# Substitutions in a minibinder against a Caproiciproducens nucleoside-triphosphatase

The target was a nucleoside-triphosphatase from Caproiciproducens, possibly a single domain of the full protein. Its site was a mostly helical surface, with a little strand and loop, that mixed hydrophobic and charged side chains.

Target sequence: MITMITGDINCGKTTAFIEIYKKNRRGDGFALPKFFISGKPAGQNIMRLSTAEQKIFSFTDGFEYKRQSVSFRYKNYHFTETGLTFAYEIADEIMKKNINPVYIDEIGPVEIMKKGFYPVILSMLDLKRDLFLVVRSSCYNDVVNLFQITPDHIIAL

Starting binder, 70 residues: SRVEELKAQALELTSGSSAANAQARMVARQLEDPRDAEELLGMLRKARNPDEQMDAIAEFPGLYVARRNQ

The binder faced the site mainly with helices 2 and 4. Each mutant was made from the best design so far, called the parent, and compared with it. All structures and outcomes here came from computational prediction, and none was measured in an assay.

## 1. M26Y

The M26Y mutant came out at parity in predicted affinity. In binder helix 2, Met26 had lain against target Tyr88, Ala91, Asp92, Pro119 and Val120. Tyrosine kept most of this, exchanged Pro119 for Met95 and Ser123, and hydrogen-bonded to Ser123. Binder Leu63 gained some packing while Ala22, Gln23 and Arg29 lost some. The patch apparently accepted an aromatic ring without rewarding it, and Met26 stayed.

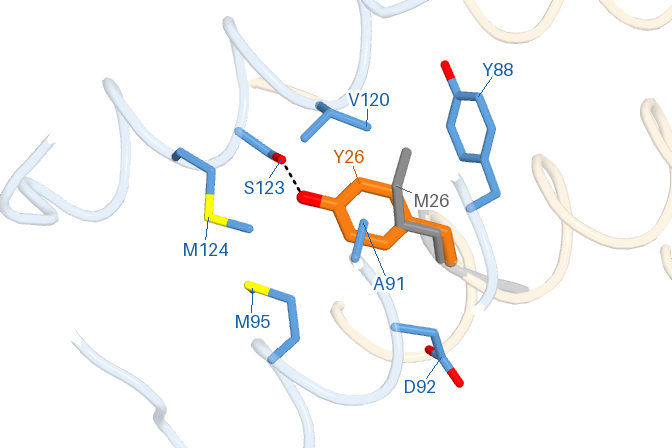
M26Y near target Tyr88, Ala91, Asp92, Met95, Val120 and Ser123, with the old side chain gray, the new one orange and target residues blue. Only one of the repeated predictions is pictured each time, with dashes for its possible hydrogen bonds; a bond that most other predictions lack is treated as absent in the text.

## 2. M54E

Changing Met54 to glutamate loosened the binder's predicted hold on the target. The methionine, in helix 4, had rested on target Tyr88. Glutamate gave that up, hydrogen-bonded to target Ser71 and sat near the like-charged Glu81, while binder Gln30 came off target Met95. A polar contact was probably a poor replacement for nonpolar packing on the ring.

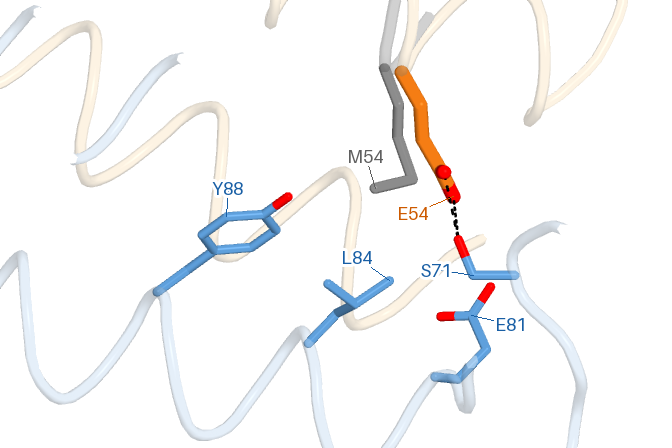
M54E with target Ser71, Glu81, Leu84 and Tyr88.

## 3. R25F

With R25F, the binder ranked far below the parent in predicted binding. Arg25 in helix 2 had leaned on target Asp92, which phenylalanine only grazed, and binder Gln30 gained a hydrogen bond to target Ser123. These small shifts did not explain so large a drop. A bulky hydrophobic ring may simply have been unsuitable beside an acidic residue.

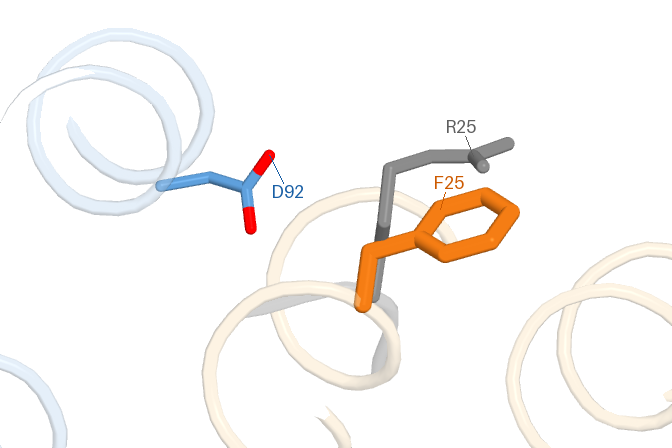
R25F beside target Asp92.

## 4. A58I

A58I likely made a poorer binder than the parent, going by the prediction. Ala58 in helix 4 had sat against target Pro119. Isoleucine met target Lys114 and Tyr118 instead, and neighbouring binder Glu59 lost its salt bridge to Lys114. The branched side chain may have been too large for this close approach.

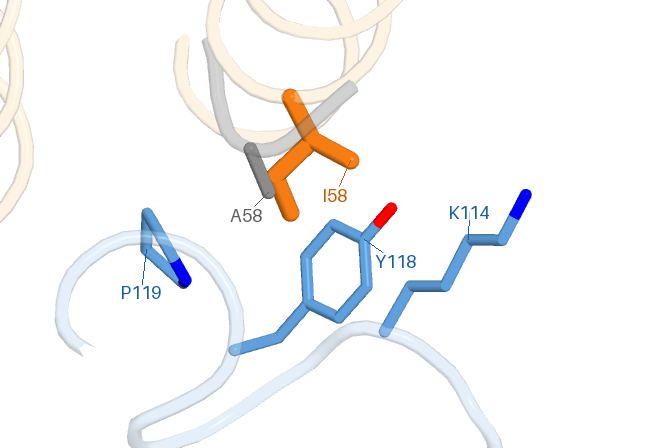
A58I with target Lys114, Tyr118 and Pro119.

## 5. V65R

The V65R mutant was a keeper, predicted to bind the target better. Val65 in helix 4 had touched target Asp126, whereas arginine made no persistent target contact in this model. Binder Leu63, however, gained packing on target Pro119 and Leu122. A positive side chain may have suited the acidic neighbourhood or let the helix settle differently, but no salt bridge from Arg65 accounted for the gain. This mutant became the parent.

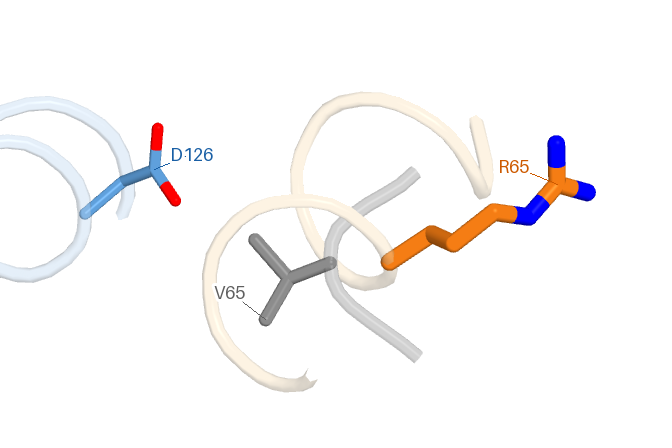
V65R near target Asp126.

## 6. A19H

A19H brought a loss in predicted affinity. Ala19, early in helix 2, had touched target Glu81 and made backbone hydrogen bonds to Glu81 and Thr85. Histidine kept those bonds, added one to target Ser71 and packed against Leu84 and Tyr88.

Binder Met26, Tyr64 and Arg67 also gained contacts, but binder Ala22 and Met54 both left Tyr88, and the salt bridge from binder Asp51 to target Lys115 disappeared. The ring plausibly made its own contacts by displacing more useful ones.

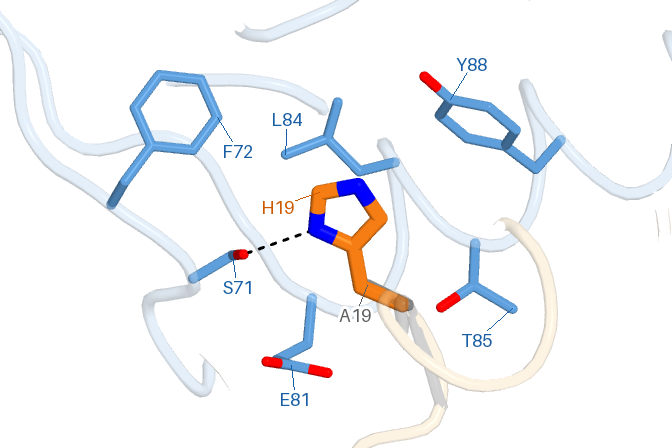
A19H among target Ser71, Glu81, Leu84, Thr85 and Tyr88.

## 7. M26K

Putting lysine at position 26 left the predicted hold far looser. The mutant could not be placed reliably on the target, so there were no new contacts to interpret. Met26 had covered the largely nonpolar patch around target Tyr88, Ala91, Pro119 and Val120. Since tyrosine had been tolerated, the likely problem was burying a charge, even with target Asp92 close by.

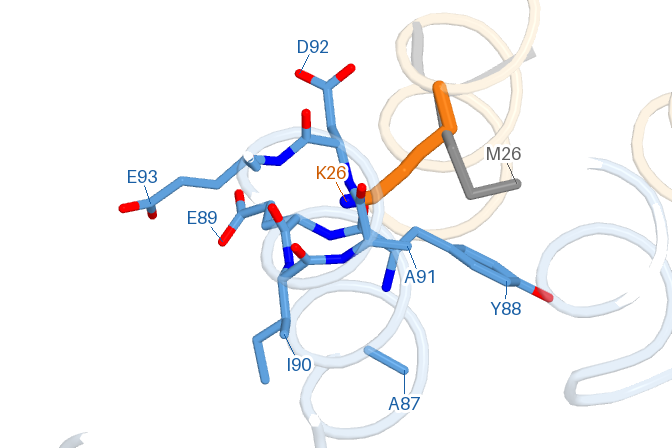
M26K, laid onto the parent's pose, near target Tyr88, Ala91 and Asp92.

## 8. Q23M

With Q23M, the binder was expected to rank alongside the parent. Glutamine and methionine at this helix 2 position both lay against target Tyr88 and Pro119, so the amide seemed dispensable. Elsewhere, binder Ala58 moved from target Tyr118 to Pro119 and binder Pro61 reached target Leu122, while the Asp51 salt bridge and Met54's contact with Tyr88 were lost. The changes may have offset one another, and Gln23 stayed.

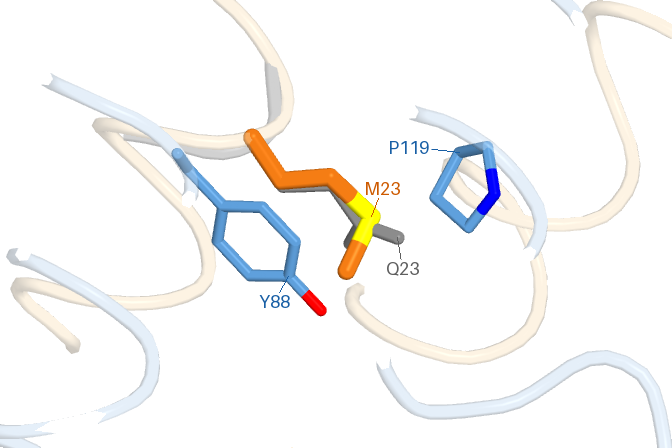
Q23M against target Tyr88 and Pro119.

## 9. M54T

M54T was predicted to make a far poorer binder than the parent. Threonine, short and polar, lost methionine's contact with target Tyr88 and found no stable replacement. Binder Pro61 reached target Leu122, but binder Gln30, Asp51 and Leu63 lost contacts with target Met95, Lys115 and Pro119, respectively. As with glutamate, the result suggested that the position needed nonpolar reach.

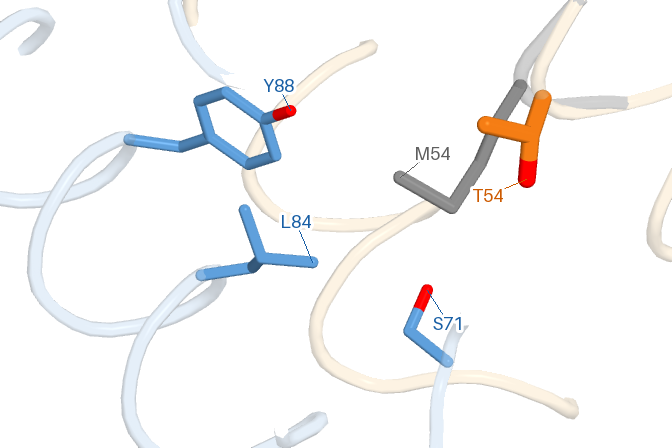
M54T with target Ser71, Leu84 and Tyr88.

## 10. S18L

The S18L mutant was dropped, with weaker predicted binding. Ser18, near the start of helix 2, had hydrogen-bonded to target Glu81 and Thr85 through both backbone and side chain. Leucine scarcely reached either residue. It has no hydroxyl, and its bulk probably also kept the backbone away from those partners.

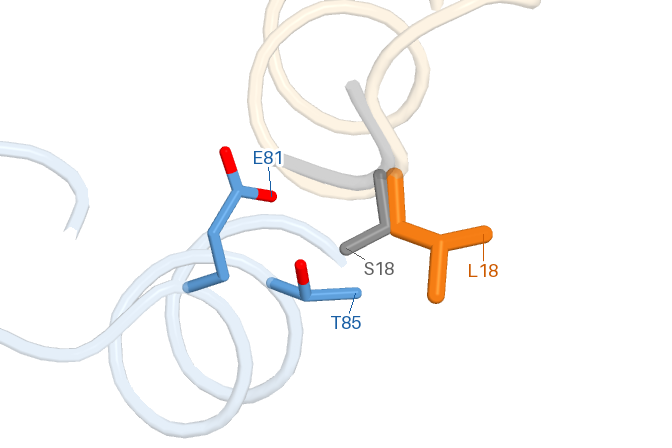
S18L beside target Glu81 and Thr85.

## 11. A66I

A66I lowered the predicted affinity. Alanine and isoleucine at this helix 4 position both merely brushed target Asp126, and the only new contact was between binder Arg67 and target Leu125. The contacts did not explain the loss. Isoleucine favors a helix less than alanine does, which may have contributed.

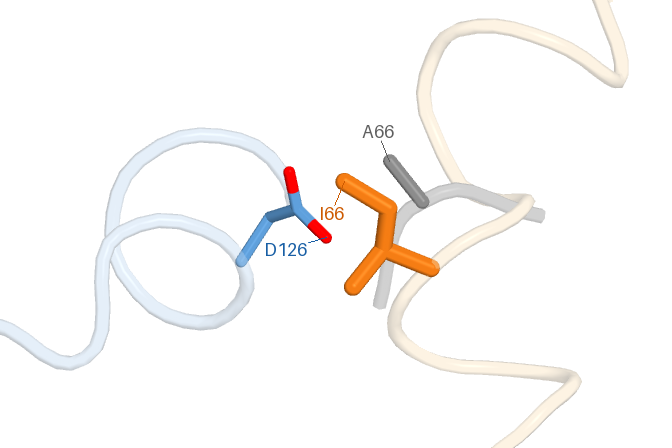
A66I near target Asp126.

## 12. M54R

Changing Met54 to arginine made the modelled hold far looser. Arginine left target Tyr88, hydrogen-bonded to the side chain and backbone of target Ser71, and formed a salt bridge with Glu81. Binder Pro61 reached target Leu122, but binder Ser18 lost its backbone bond to target Thr85, Asp51 its bridge to Lys115, and Ala58 its packing on Tyr118.

Both charges had now fared badly here, so repulsion from Glu81 was unlikely to be the whole story for M54E. Glutamate, threonine and arginine were all polar and all abandoned Tyr88, which offered a more plausible common cause.

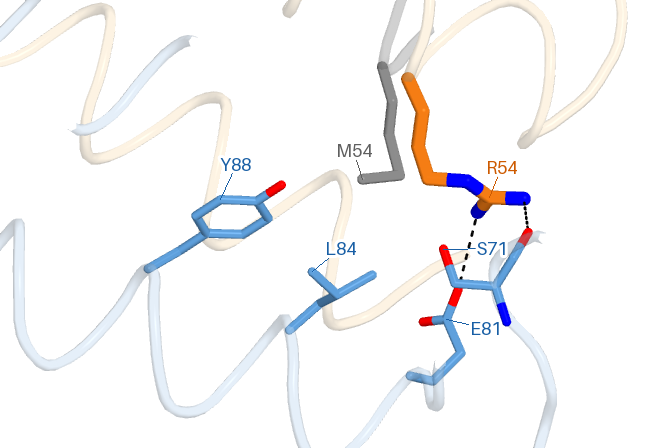
M54R with target Ser71, Glu81, Leu84 and Tyr88.

## 13. Q70N

With Q70N, predicted binding ranked level with the parent's. This was the binder's last residue, in a loop, and neither amide made lasting contact with the target. Shortening it presumably changed nothing at the interface, and Gln70 stayed.

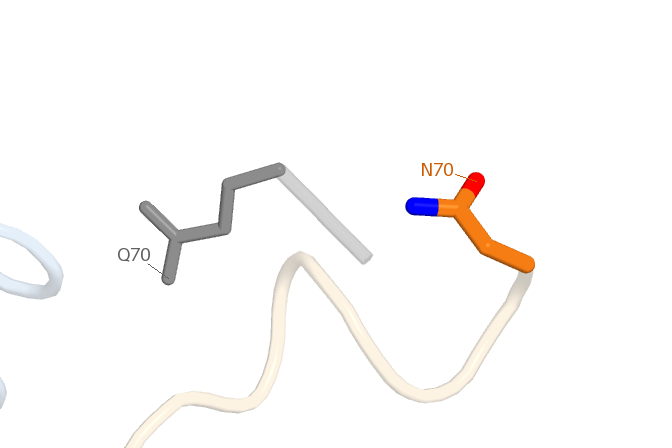
Q70N, with the old binder laid onto the new pose and no target residue close enough to draw.

## 14. P61L

P61L was predicted to make a better binder than the parent. Pro61 in helix 4 had no consistent target contact in that parent, while leucine packed against target Pro119 and Leu122, taking over from binder Leu63. In helix 2, Met26 gained contact with target Met95, and Gln30 packed against and hydrogen-bonded to target Ser123.

Leucine probably suited this nonpolar surface, and replacing proline may also have eased the local helix geometry. The new parent carried P61L/V65R.

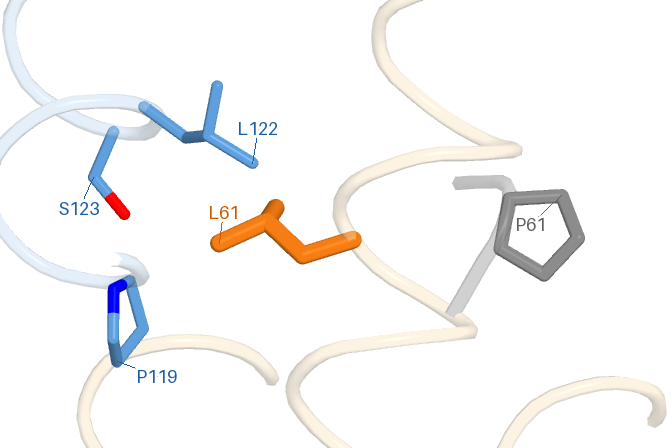
P61L with target Pro119, Leu122 and Ser123, with the old binder laid onto the new pose.

## 15. L61V

The L61V mutant showed no gain and no loss in predicted binding. Valine still met target Pro119 and Leu122, although binder Met26 and Gln30 lost their packing on target Met95 and Ser123, respectively. Covering the patch with an aliphatic side chain seemed to matter more than its exact length. Leu61 stayed.

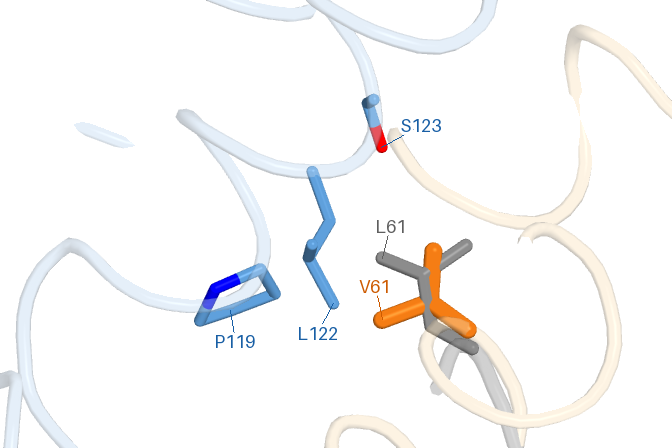
L61V with target Pro119, Leu122 and Ser123.

## 16. A22M

A22M left predicted affinity at parity. Ala22 in helix 2 had touched target Thr85 and Tyr88, and methionine extended this to Glu89 and Asp92. Meanwhile, binder Ser18 lost its backbone bond to Thr85 and binder Arg29 its packing on Asp92. The extra reach was toward acidic residues, which probably offered a nonpolar side chain little. Ala22 stayed.

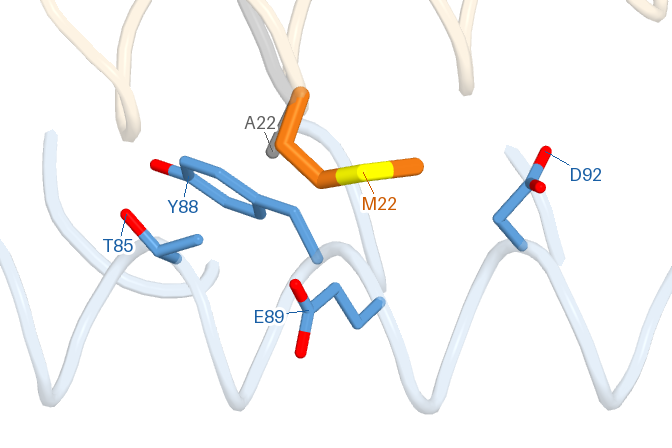
A22M with target Thr85, Tyr88, Glu89 and Asp92.

## 17. R25T

Changing Arg25 to threonine made the predicted hold neither tighter nor looser. In this parent the arginine only skimmed target Asp92, as did threonine, and the only contact lost was between binder Met26 and target Met95. Arginine's charge therefore looked dispensable, suggesting that R25F had suffered from the phenylalanine itself. Arg25 stayed.

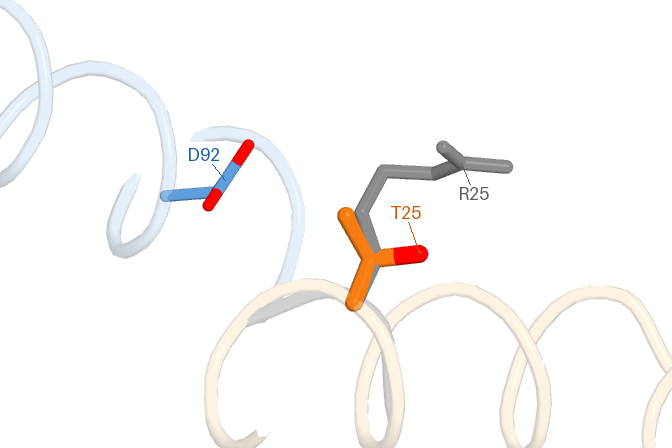
R25T beside target Asp92.

## The final design

The best design was P61L/V65R, which ranked far above the start in predicted binding and had a confidently modelled interface.

Final sequence: SRVEELKAQALELTSGSSAANAQARMVARQLEDPRDAEELLGMLRKARNPDEQMDAIAEFLGLYRARRNQ

In this complex, binder Arg65 did reach the target, lying along Leu122 and Leu125 and hydrogen-bonding to the backbone of Phe147. Those contacts had been absent when V65R was introduced, so they could not be assumed to explain its original gain.

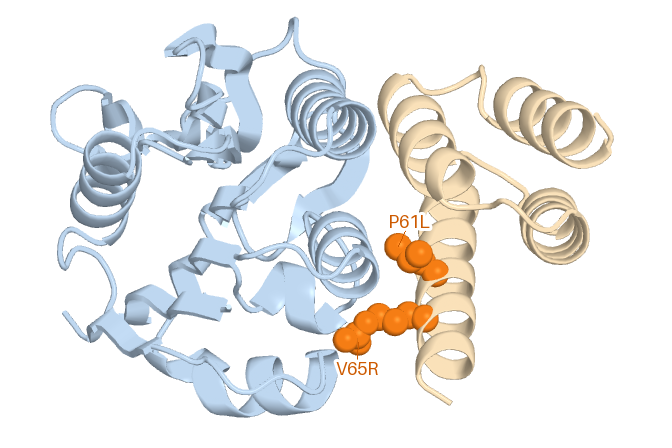
The whole final complex, with the target pale blue, the binder pale orange and the P61L/V65R side chains as orange spheres.

## What this target wanted from a binder

The predictions favored hydrophobic coverage of the surface around target Tyr88, Pro119 and Leu122. That meant methionine or tyrosine at binder position 26, methionine at 54, and leucine or valine at 61. They also favored arginine over valine at 65, serine at 18 for hydrogen bonding to target Glu81 and Thr85, and small side chains at 19 and 58.

Around this core, binder Arg29 formed a salt bridge with target Asp92, Arg68 with Asp126, and Asp51 and Asp55 with Lys115, although none of these binder residues was tested by substitution. Positions 22, 23 and 70 tolerated the replacements tried, and 25 accepted threonine.

The predictions argued against lysine at 26, polar or charged residues at 54, extra bulk at 18, 19 and 58, phenylalanine at 25 and isoleucine at 66. A new hydrogen bond or salt bridge did not improve predicted binding when it came at the cost of packing on target Tyr88.